# Substitutions in a minibinder against a Gilliamella DUF4123 protein

The target, a DUF4123 domain-containing protein from Gilliamella (possibly one domain of it): MIKTILDEEINHTIAEQIQQFGKMYLLVDPKINDNFFFDNYFEFESIVPIRDRQDTVSQDHELLQLCAIPKQTTYIEQLIIELKNKKSAAIALIASPYSIKYIQNHINNAMFMSYNGSKYLLRFYDSHVLKHLIEILNEKQLNNLLGCIEYWYYWQNSYTQLHHKPELILSNINYHPNNG

The starting binder, 76 residues long: MSSEEEARAALLALVRKLGLDESEYELEVDDAEADDDDDEVYIFAPITRKDGTAFPMFLRRRRGNDDEPDIIIARR

Predicted starting complex, target first:
């Protein structure tokens, strides 16, 4: 289910998610030089890479970073600002009751696909790709894509600076901790 | 592998991964490369659902290292 959240409501909505799950994660593109992420790197509780486990030769193996966010809510407002910033390394905020390792493994499995020995990267975490996936997937398929992820907060960019698109939420309405 | 073969293999990988119904989609492949000749080449391979919903698919292939396409991007 997709929900559009107004700017004035986003902080309250995220605070409720932290209260419910106690865990929030930031998905980051490590190739983008982002002063906010660099300046706050040590304030994350943990950071794990997401990479192609089977590729031992390529230099592009750390495709994403997954960062565990402390329970403190004062940090969240800055992260929401970064999600709106097109030059930011921030891709999405993720809410889940699962551990960072479990989410790391799920995202890793979701982003790679193969056919007849050829391997492909599904950039499902890219907001433009995700928008199209949401339009073609049914509820069961979308829930399988999200897996252990309860909520996916992302920003859909506007083409004009006069328009400020609200944050979008992708929720897994049939989520269970042991769906699997 | 030709551009058509690559796009079809990528579509079949996508269909298998996501559990789509292959029979609901039609693949059209533009034989021309969709972008410039820098370090990256895009194969523009739009797919359409039979109900008329468009779902553009792109493959990115790095020039000079053509072992595998490593990105599927849908963008406008």
């Amino acid at each position: 289910m997709i929900k559009t959240i107004l700017d004035e409501e986003i902080n309250h909505t995220i605070a409720e998610q932290i209260q419910q799950f106690g865990k929030m994660y930031l998905l980051v593109d490590p190739k983008i030089n982002d002063n906010f992420f660099f300046d706050n790197y040590f304030e994350f509780e943990s950071i794990v890479p997401i990479r192609d486990r089977q590729d031992t030769v390529s230099q592009d193996h750390e495709l994403l970073q997954l960062c565990a966010i402390p329970k403190q809510t004062t940090y969240i407002e800055q992260l929401i600002i970064e999600l709106k910033n097109k030059k930011s390394a921030a891709i999405a905020l993720i809410a889940s009751p699962y551990s960072i390792k479990y989410i790391q493994n799920h995202i890793n499995n979701a982003m790679f696909m193969s056919y007849n020995g050829s391997k492909y990267l599904l950039r499902f975490y890219d907001s433009h790709v995700l928008k199209h996936l949401i339009e073609i997937l049914n509820e069961k398929q979308l829930n399988n894509l999200l897996g252990c992820i309860e909520y996916w907060y992302y920003w859909q960019n506007s083409y004009t600076q006069l328009h400020h698109k609200p944050e979008l939420i992708l929720s897994n309405i049939n989520y269970h901790p042991n769906n699997g | 592998m030709s551009s058509e073969e690559e796009a079809r293999a990528a579509l079949l990988a996508l269909v298998r991964k996501l559990g789509l119904d292959e029979s609901e989609y039609e693949l059209e492949v533009d034989d021309a490369e969709a972008d410039d000749d820098d370090d990256e080449v895009y194969i523009f391979a739009p797919i359409t659902r039979k109900d008329g919903t468009a779902f553009p698919m792109f493959l990115r292939r790095r020039r000079g290292n053509d072992d595998e396409p490593d990105i599927i991007i849908a963008r406008r």

The site combined a stretch of target strand and loop, from Phe112 to Arg123, with a largely hydrophobic helical surface around Val129, His132 and Ile136. The binder met it with its first helix, its third and fourth strands and nearby loops.

All structures and binding effects here were computed, not measured, and may be mistaken. Each mutant was built on the running best, initially the starting binder, and only a predicted improvement passed its substitutions on.

## 1. L14E, F55Y, R62K

Binder Leu14 lay against target Met113 and Leu122, and Phe55 against target His132 and Ile136; Arg62 made no lasting contact. After these substitutions, the binder was predicted to lose much affinity. It could not be placed reliably, but burying a carboxylate between hydrophobic side chains was a likely cost.

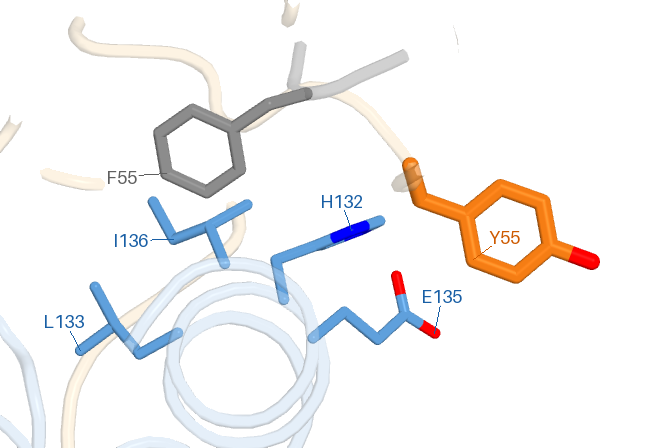
F55Y overlaid on the earlier pose near target His132 and Ile136, with the old side chain gray, the new one orange and target residues blue. Throughout, dashed lines are the polar contacts of just the one model drawn; the description keeps to bonds found in a majority of the models.

## 2. I73V, A74G

Binder Ile73, in the fourth strand, and the following Ala74 both rested on target Val129. The predicted outcome was essentially unchanged affinity. The smaller residues only grazed Val129, suggesting that close packing there contributed little in this pose.

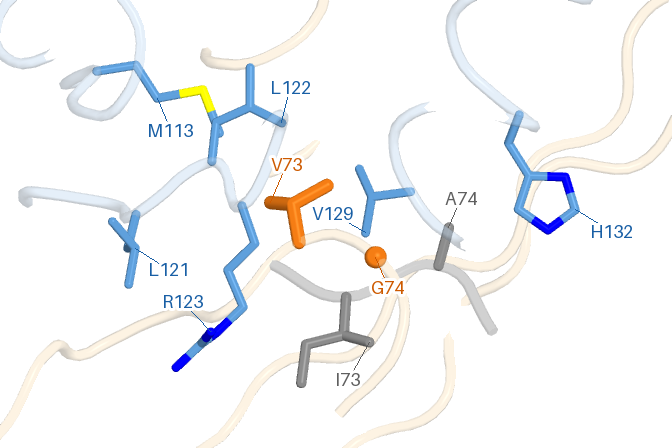
I73V and A74G near target Leu122, Val129 and His132.

## 3. L12I, K17H

In the binder's first helix, Leu12 touched target Tyr115, while Lys17 lay on target Ala110 and Met113 and hydrogen-bonded to the backbone of Asn109 and Phe112. These changes did not appreciably alter predicted affinity. Ile12 kept its contact, and His17 kept the packing while bonding to the Ala110 backbone instead, apparently an even exchange.

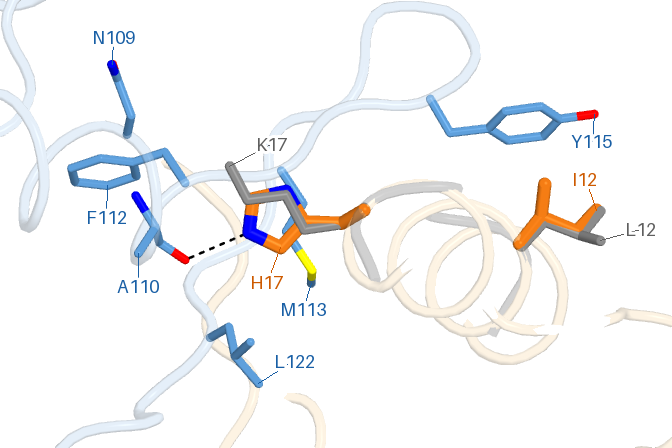
K17H and L12I with target Ala110, Met113 and Tyr115.

## 4. K17R, L20V, I71L

Binder Lys17 bonded to the target backbone, Leu20 touched target Ile136, and Ile71 brushed target Leu121 and Arg123. This mutant underperformed the running best in predicted binding. Its pose was too uncertain to show why, though a bulky guanidinium might have fitted poorly at position 17.

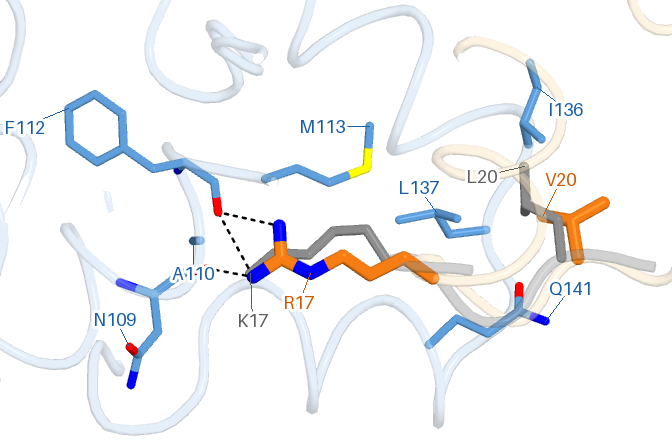
K17R and L20V near target Asn109, Phe112 and Ile136.

## 5. E6K, A10I, D70R

Binder Ala10 sat against target Tyr120, which Glu6 just reached, and Asp70 grazed target Leu121. The modelled interface became less stable. Ile10 added target Tyr115 and Arg70 settled on Leu121, but binder Leu12 lost Tyr115 and Ala13 lost Tyr120. The larger Ile10 may have propped the helix away from these rings.

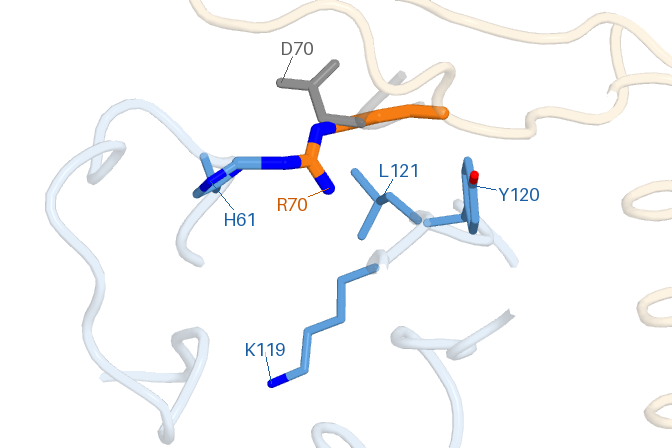
D70R beside target Lys119, Tyr120 and Leu121.

## 6. E68K, A74K

Binder Glu68, in the loop before the fourth strand, lay against target Lys119, and Ala74 against target Val129. With both substitutions, predicted affinity fell. Neither lysine held a contact, and the pose shifted, loosening the helix from target Tyr115 and Tyr120. Repulsion between binder Lys68 and target Lys119 was one plausible cause.

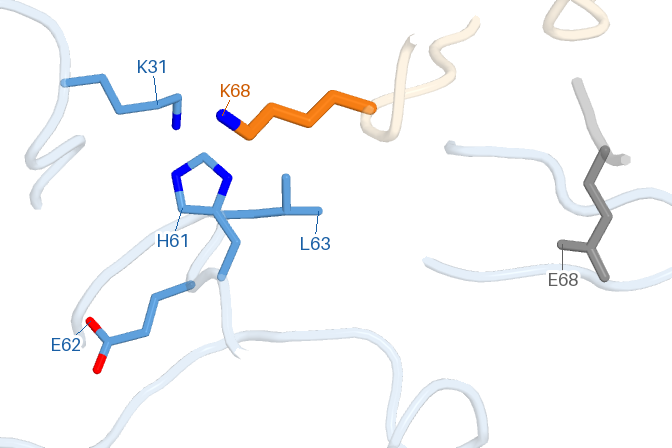
E68K, with the old binder overlaid on the new pose, near target Lys31, His61 and Glu62.

## 7. A13L, D70R

Binder Ala13 fitted against target Met113 and Tyr120, while Asp70 lightly touched target Leu121. The prediction was a loss of affinity. The binder shifted: Leu13 traded Tyr120 for target Tyr115, Arg70 had no stable partner, and binder Pro69 left Tyr120. Leucine may have crowded the helix face, although D70R had now featured in two predicted losses.

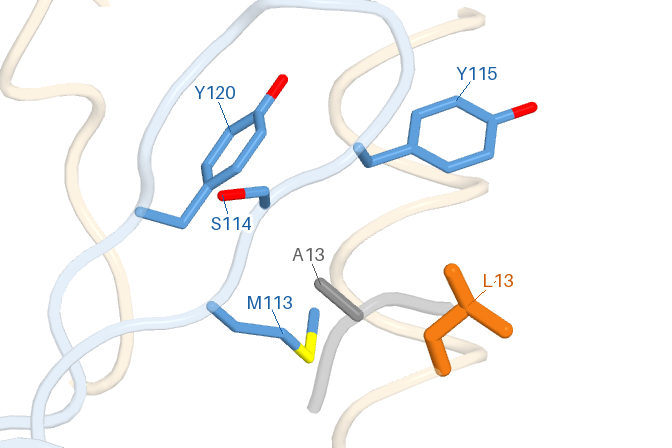
A13L among target Met113, Tyr115 and Tyr120.

## 8. I71L, A74S

Binder Ile71 skimmed target Leu121 and Arg123, and Ala74 contacted target Val129. The pair left predicted affinity about the same. Leu71 reached target Met113, and it and binder Pro69 formed backbone hydrogen bonds with Leu121. Ser74 touched target His132, which binder Pro56 lost. The contacts did not explain why the added bonds brought no gain.

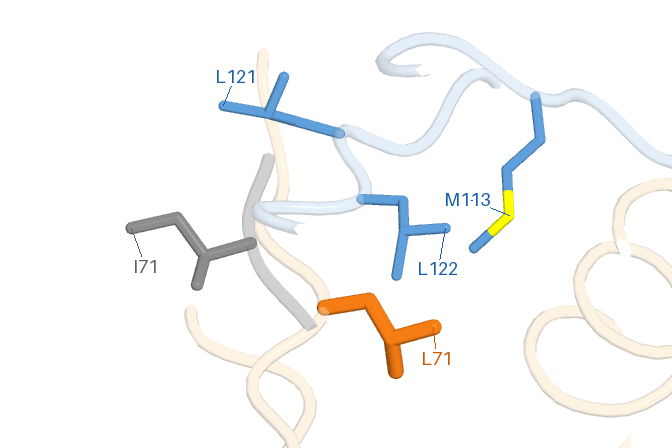
I71L, with the old binder overlaid on the new pose, beside target Met113, Leu121 and Leu122.

## 9. K17H, E68N, D70E

Binder Lys17 bonded to the backbone of target Asn109 and Phe112, Glu68 leaned on target Lys119, and Asp70 hardly reached target Leu121. This mutant was predicted to outperform the running best and replaced it, carrying all three substitutions forward.

His17 again bonded to the target's Ala110 backbone. Asn68 hydrogen-bonded to target Asp52, and Glu70, a methylene longer than aspartate, formed a salt bridge with target Arg123. Binder Pro69 also gained a backbone bond to Leu121, and Ile71 met target Leu122. Since K17H had looked neutral alongside L12I, the changes at 68 and 70 were the likelier contributors, though neither was isolated.

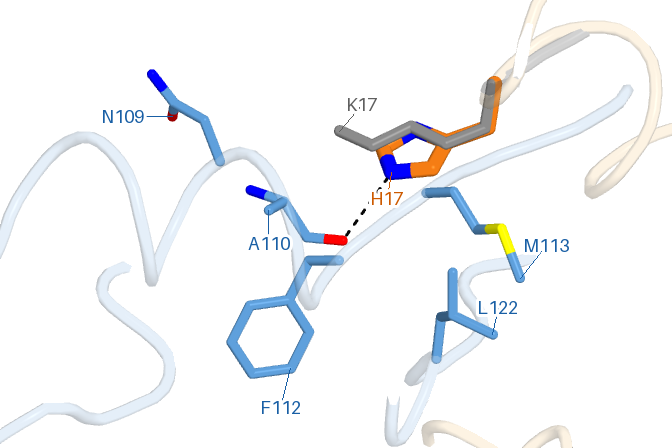
K17H with target Asn109, Ala110, Phe112 and Met113.

## 10. F55M, N68F, A74L

Binder Phe55 now covered target Glu135 and Ile136, Asn68 bonded to target Asp52, and Ala74 grazed target His128 and His132. The interface was predicted to become less stable. Phe68 packed widely, including against target Phe112 and Tyr120, but gave up the hydrogen bond. Met55 retained only Ile136, and binder Arg75 came close to target Lys131. Lost polar pairing and charge repulsion may have outweighed the added packing.

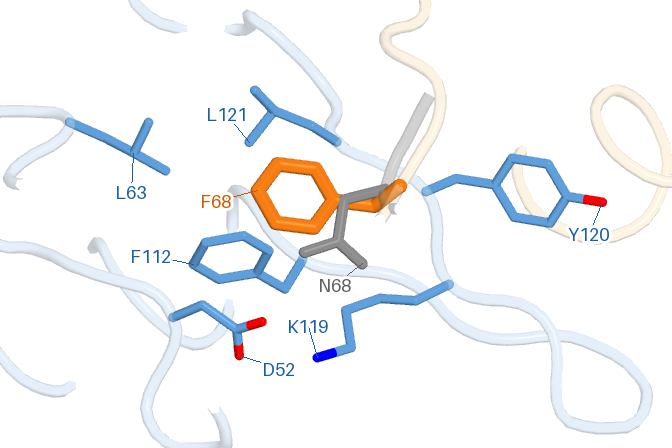
N68F among target Asp52, Phe112, Lys119 and Tyr120.

## 11. L18I, R60Y

Binder Leu18, at the end of the first helix, touched target Leu137, while Arg60 lay near the similarly charged target Arg123. After these substitutions, predicted affinity dropped sharply. Ile18 still met Leu137 and Tyr60 had no persistent contact, so the contacts offered little explanation. Beta branching may have disturbed the helix, or tyrosine the binder's third strand.

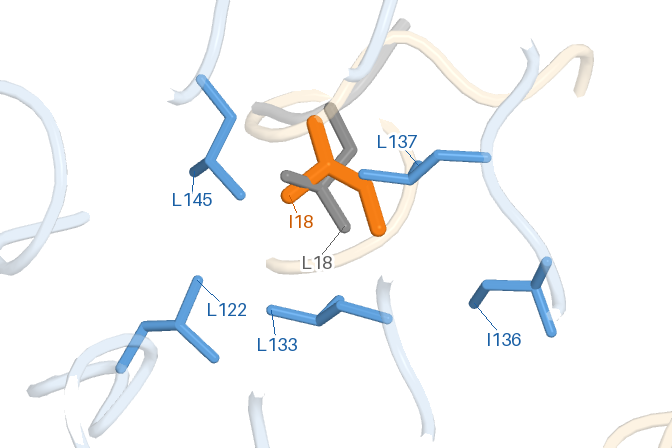
L18I near target Leu133, Ile136 and Leu137.

## 12. A13Y, L18S, P69F

Binder Ala13 sat against target Tyr115 and Tyr120, Leu18 against target Leu137, and Pro69 against Tyr120 while bonding to the target's Leu121 backbone. The predicted outcome was a large loss of affinity. No trustworthy pose emerged. Two new rings could have crowded the tyrosines, while serine removed hydrophobic surface.

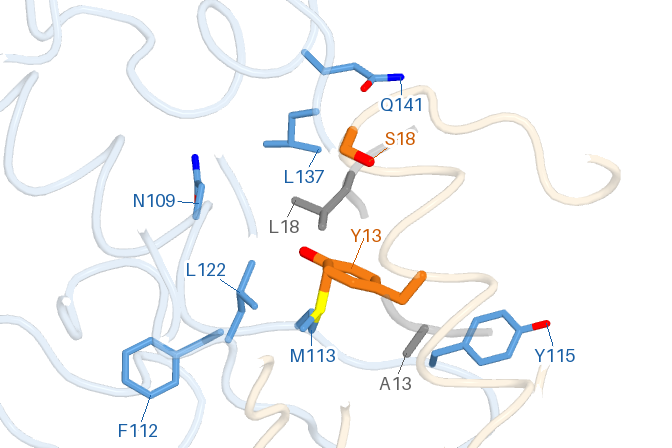
A13Y and L18S near target Met113, Tyr115 and Leu137.

## 13. R16E, L18T

Binder Arg16 lay along target Tyr115, and Leu18 met target Leu137. These changes decreased predicted affinity. Both contacts survived, leaving the cause unclear. Still, every replacement of Leu18 had accompanied a predicted loss, suggesting that leucine's shape or helix preference mattered.

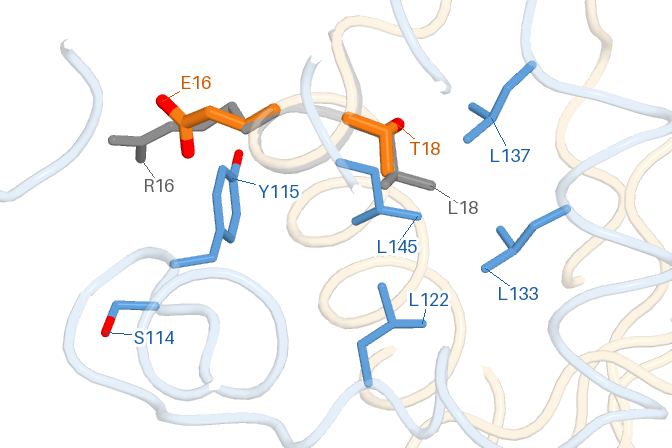
L18T and R16E with target Tyr115 and Leu137.

## 14. G19A, F55L, R60Y

The backbone of binder Gly19 bonded to target Gln141, Phe55 covered target Glu135 and Ile136, and Arg60 neighboured target Arg123. This mutant fell short of the running best in predicted binding. Ala19 preserved the bond, but Leu55 lost Ile136 and scarcely reached Glu135. Reduced packing was a plausible cost, as was R60Y, which again removed a like-charge pairing without evident benefit.

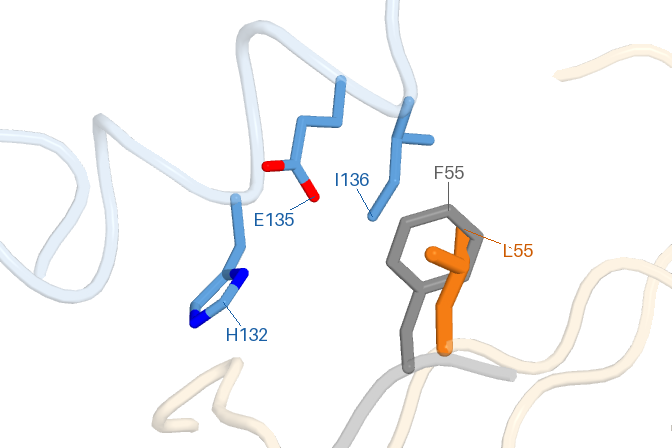
F55L beside target His132, Glu135 and Ile136.

## 15. D67R, A74G

Binder Asp67, in the loop before the fourth strand, had no regular target partner, and Ala74 brushed target His128 and His132. The modelled interface became more stable, and both substitutions entered the running best. Arg67 formed a salt bridge with target Asp55, while Gly74 merely grazed His132. The charge reversal was the likelier source, since A74G had appeared neutral alongside I73V.

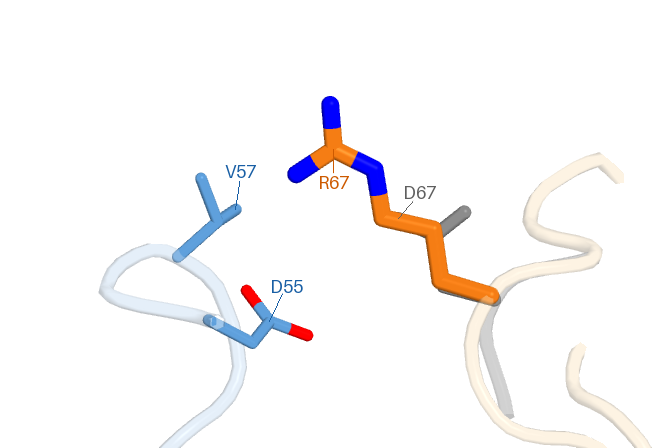
D67R with target Asp55 and Val57.

## 16. I72D, I73V, R75H

Binder Ile72 lay on target Arg123 and Val129, Ile73 now spanned target Val129, His132, Leu133 and Ile136, and Arg75 skimmed target His128. With these substitutions, predicted affinity fell steeply. Asp72 formed a salt bridge with Arg123 but left Val129, Val73 lost Leu133 and Ile136, and binder Ile71 lost target Leu122. The ion pair apparently could not replace hydrophobic packing. I73V had been tolerated earlier, though when Ile73 touched less of the target.

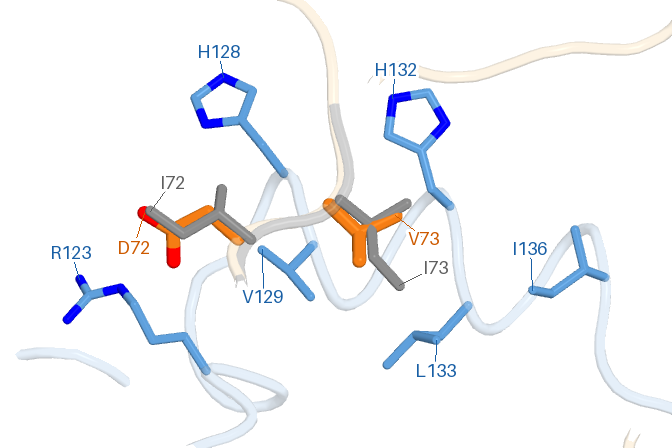
I73V and I72D near target Arg123, Val129, His132 and Ile136.

## 17. P69V, I72D

Binder Pro69 rested on target Tyr120 and bonded to the Leu121 backbone, while Ile72 contacted target Arg123 and Val129. The prediction was a large loss of affinity. Val69 added a backbone bond to target Lys119, and Asp72 paired with Arg123 while still touching Val129, but binder Arg67 lost its salt bridge and Leu14 left target Met113. I72D, shared by two large predicted losses, was the main suspect: desolvating a carboxylate beside Val129 may have cost more than its salt bridge returned.

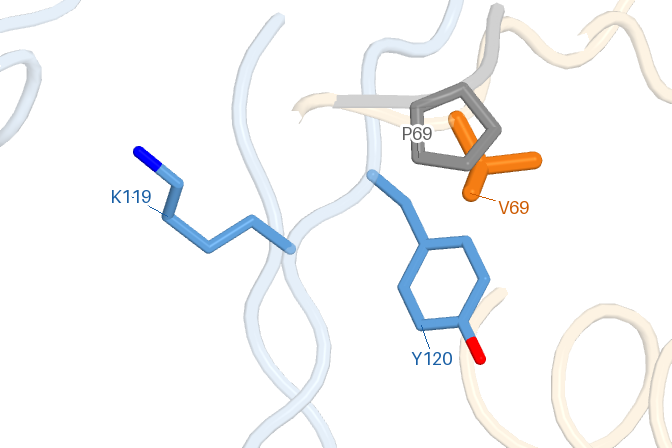
P69V beside target Lys119 and Tyr120.

## What the predictions favor

The best design was mutant 15, carrying K17H, D67R, E68N, D70E and A74G. It had a confidently modelled interface and was predicted to bind far better than the starting binder.

Its sequence: MSSEEEARAALLALVRHLGLDESEYELEVDDAEADDDDDEVYIFAPITRKDGTAFPMFLRRRRGNDRNPEIIIGRR

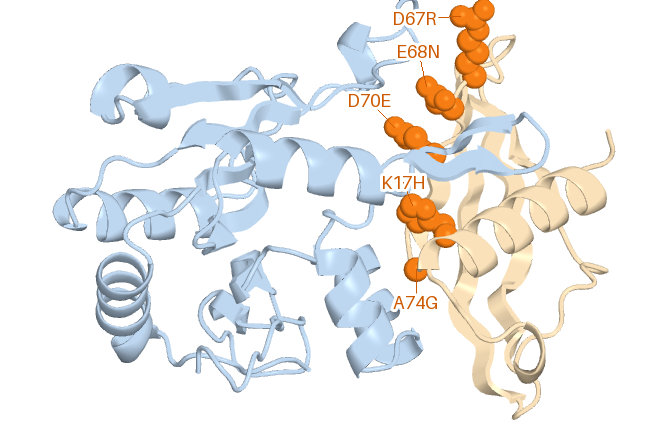
The whole final complex, target pale blue and binder pale orange, with side chains that differ from the start as orange spheres.

The predictions favor a hydrophobic centre with matched polar partners around it, although substitutions always came in groups, so individual preferences remain inferences. On the binder's helix, they favor alanines at 10 and 13 against target Tyr115 and Tyr120, leucines at 14 and 18 against target Met113, Leu122 and Leu137, and histidine or lysine at 17 to bond to the target backbone.

Binder Pro69 and Ile71 pair with the target backbone around Leu121 to Arg123, while Ile72, Ile73 and Phe55 cover the target's helical surface from Val129 to Ile136. Alongside, the models favor binder Arg67 for target Asp55, Asn68 for target Asp52 and Glu70 for target Arg123, with a small residue at 74.

They argue against bulk at binder positions 10, 13 and 74, positive charge at 68 and 70, carboxylates at 14 and 72, and replacing Leu18, Phe55 or Arg60. Above all, they favor adding salt bridges where no hydrophobic side chain has to be given up.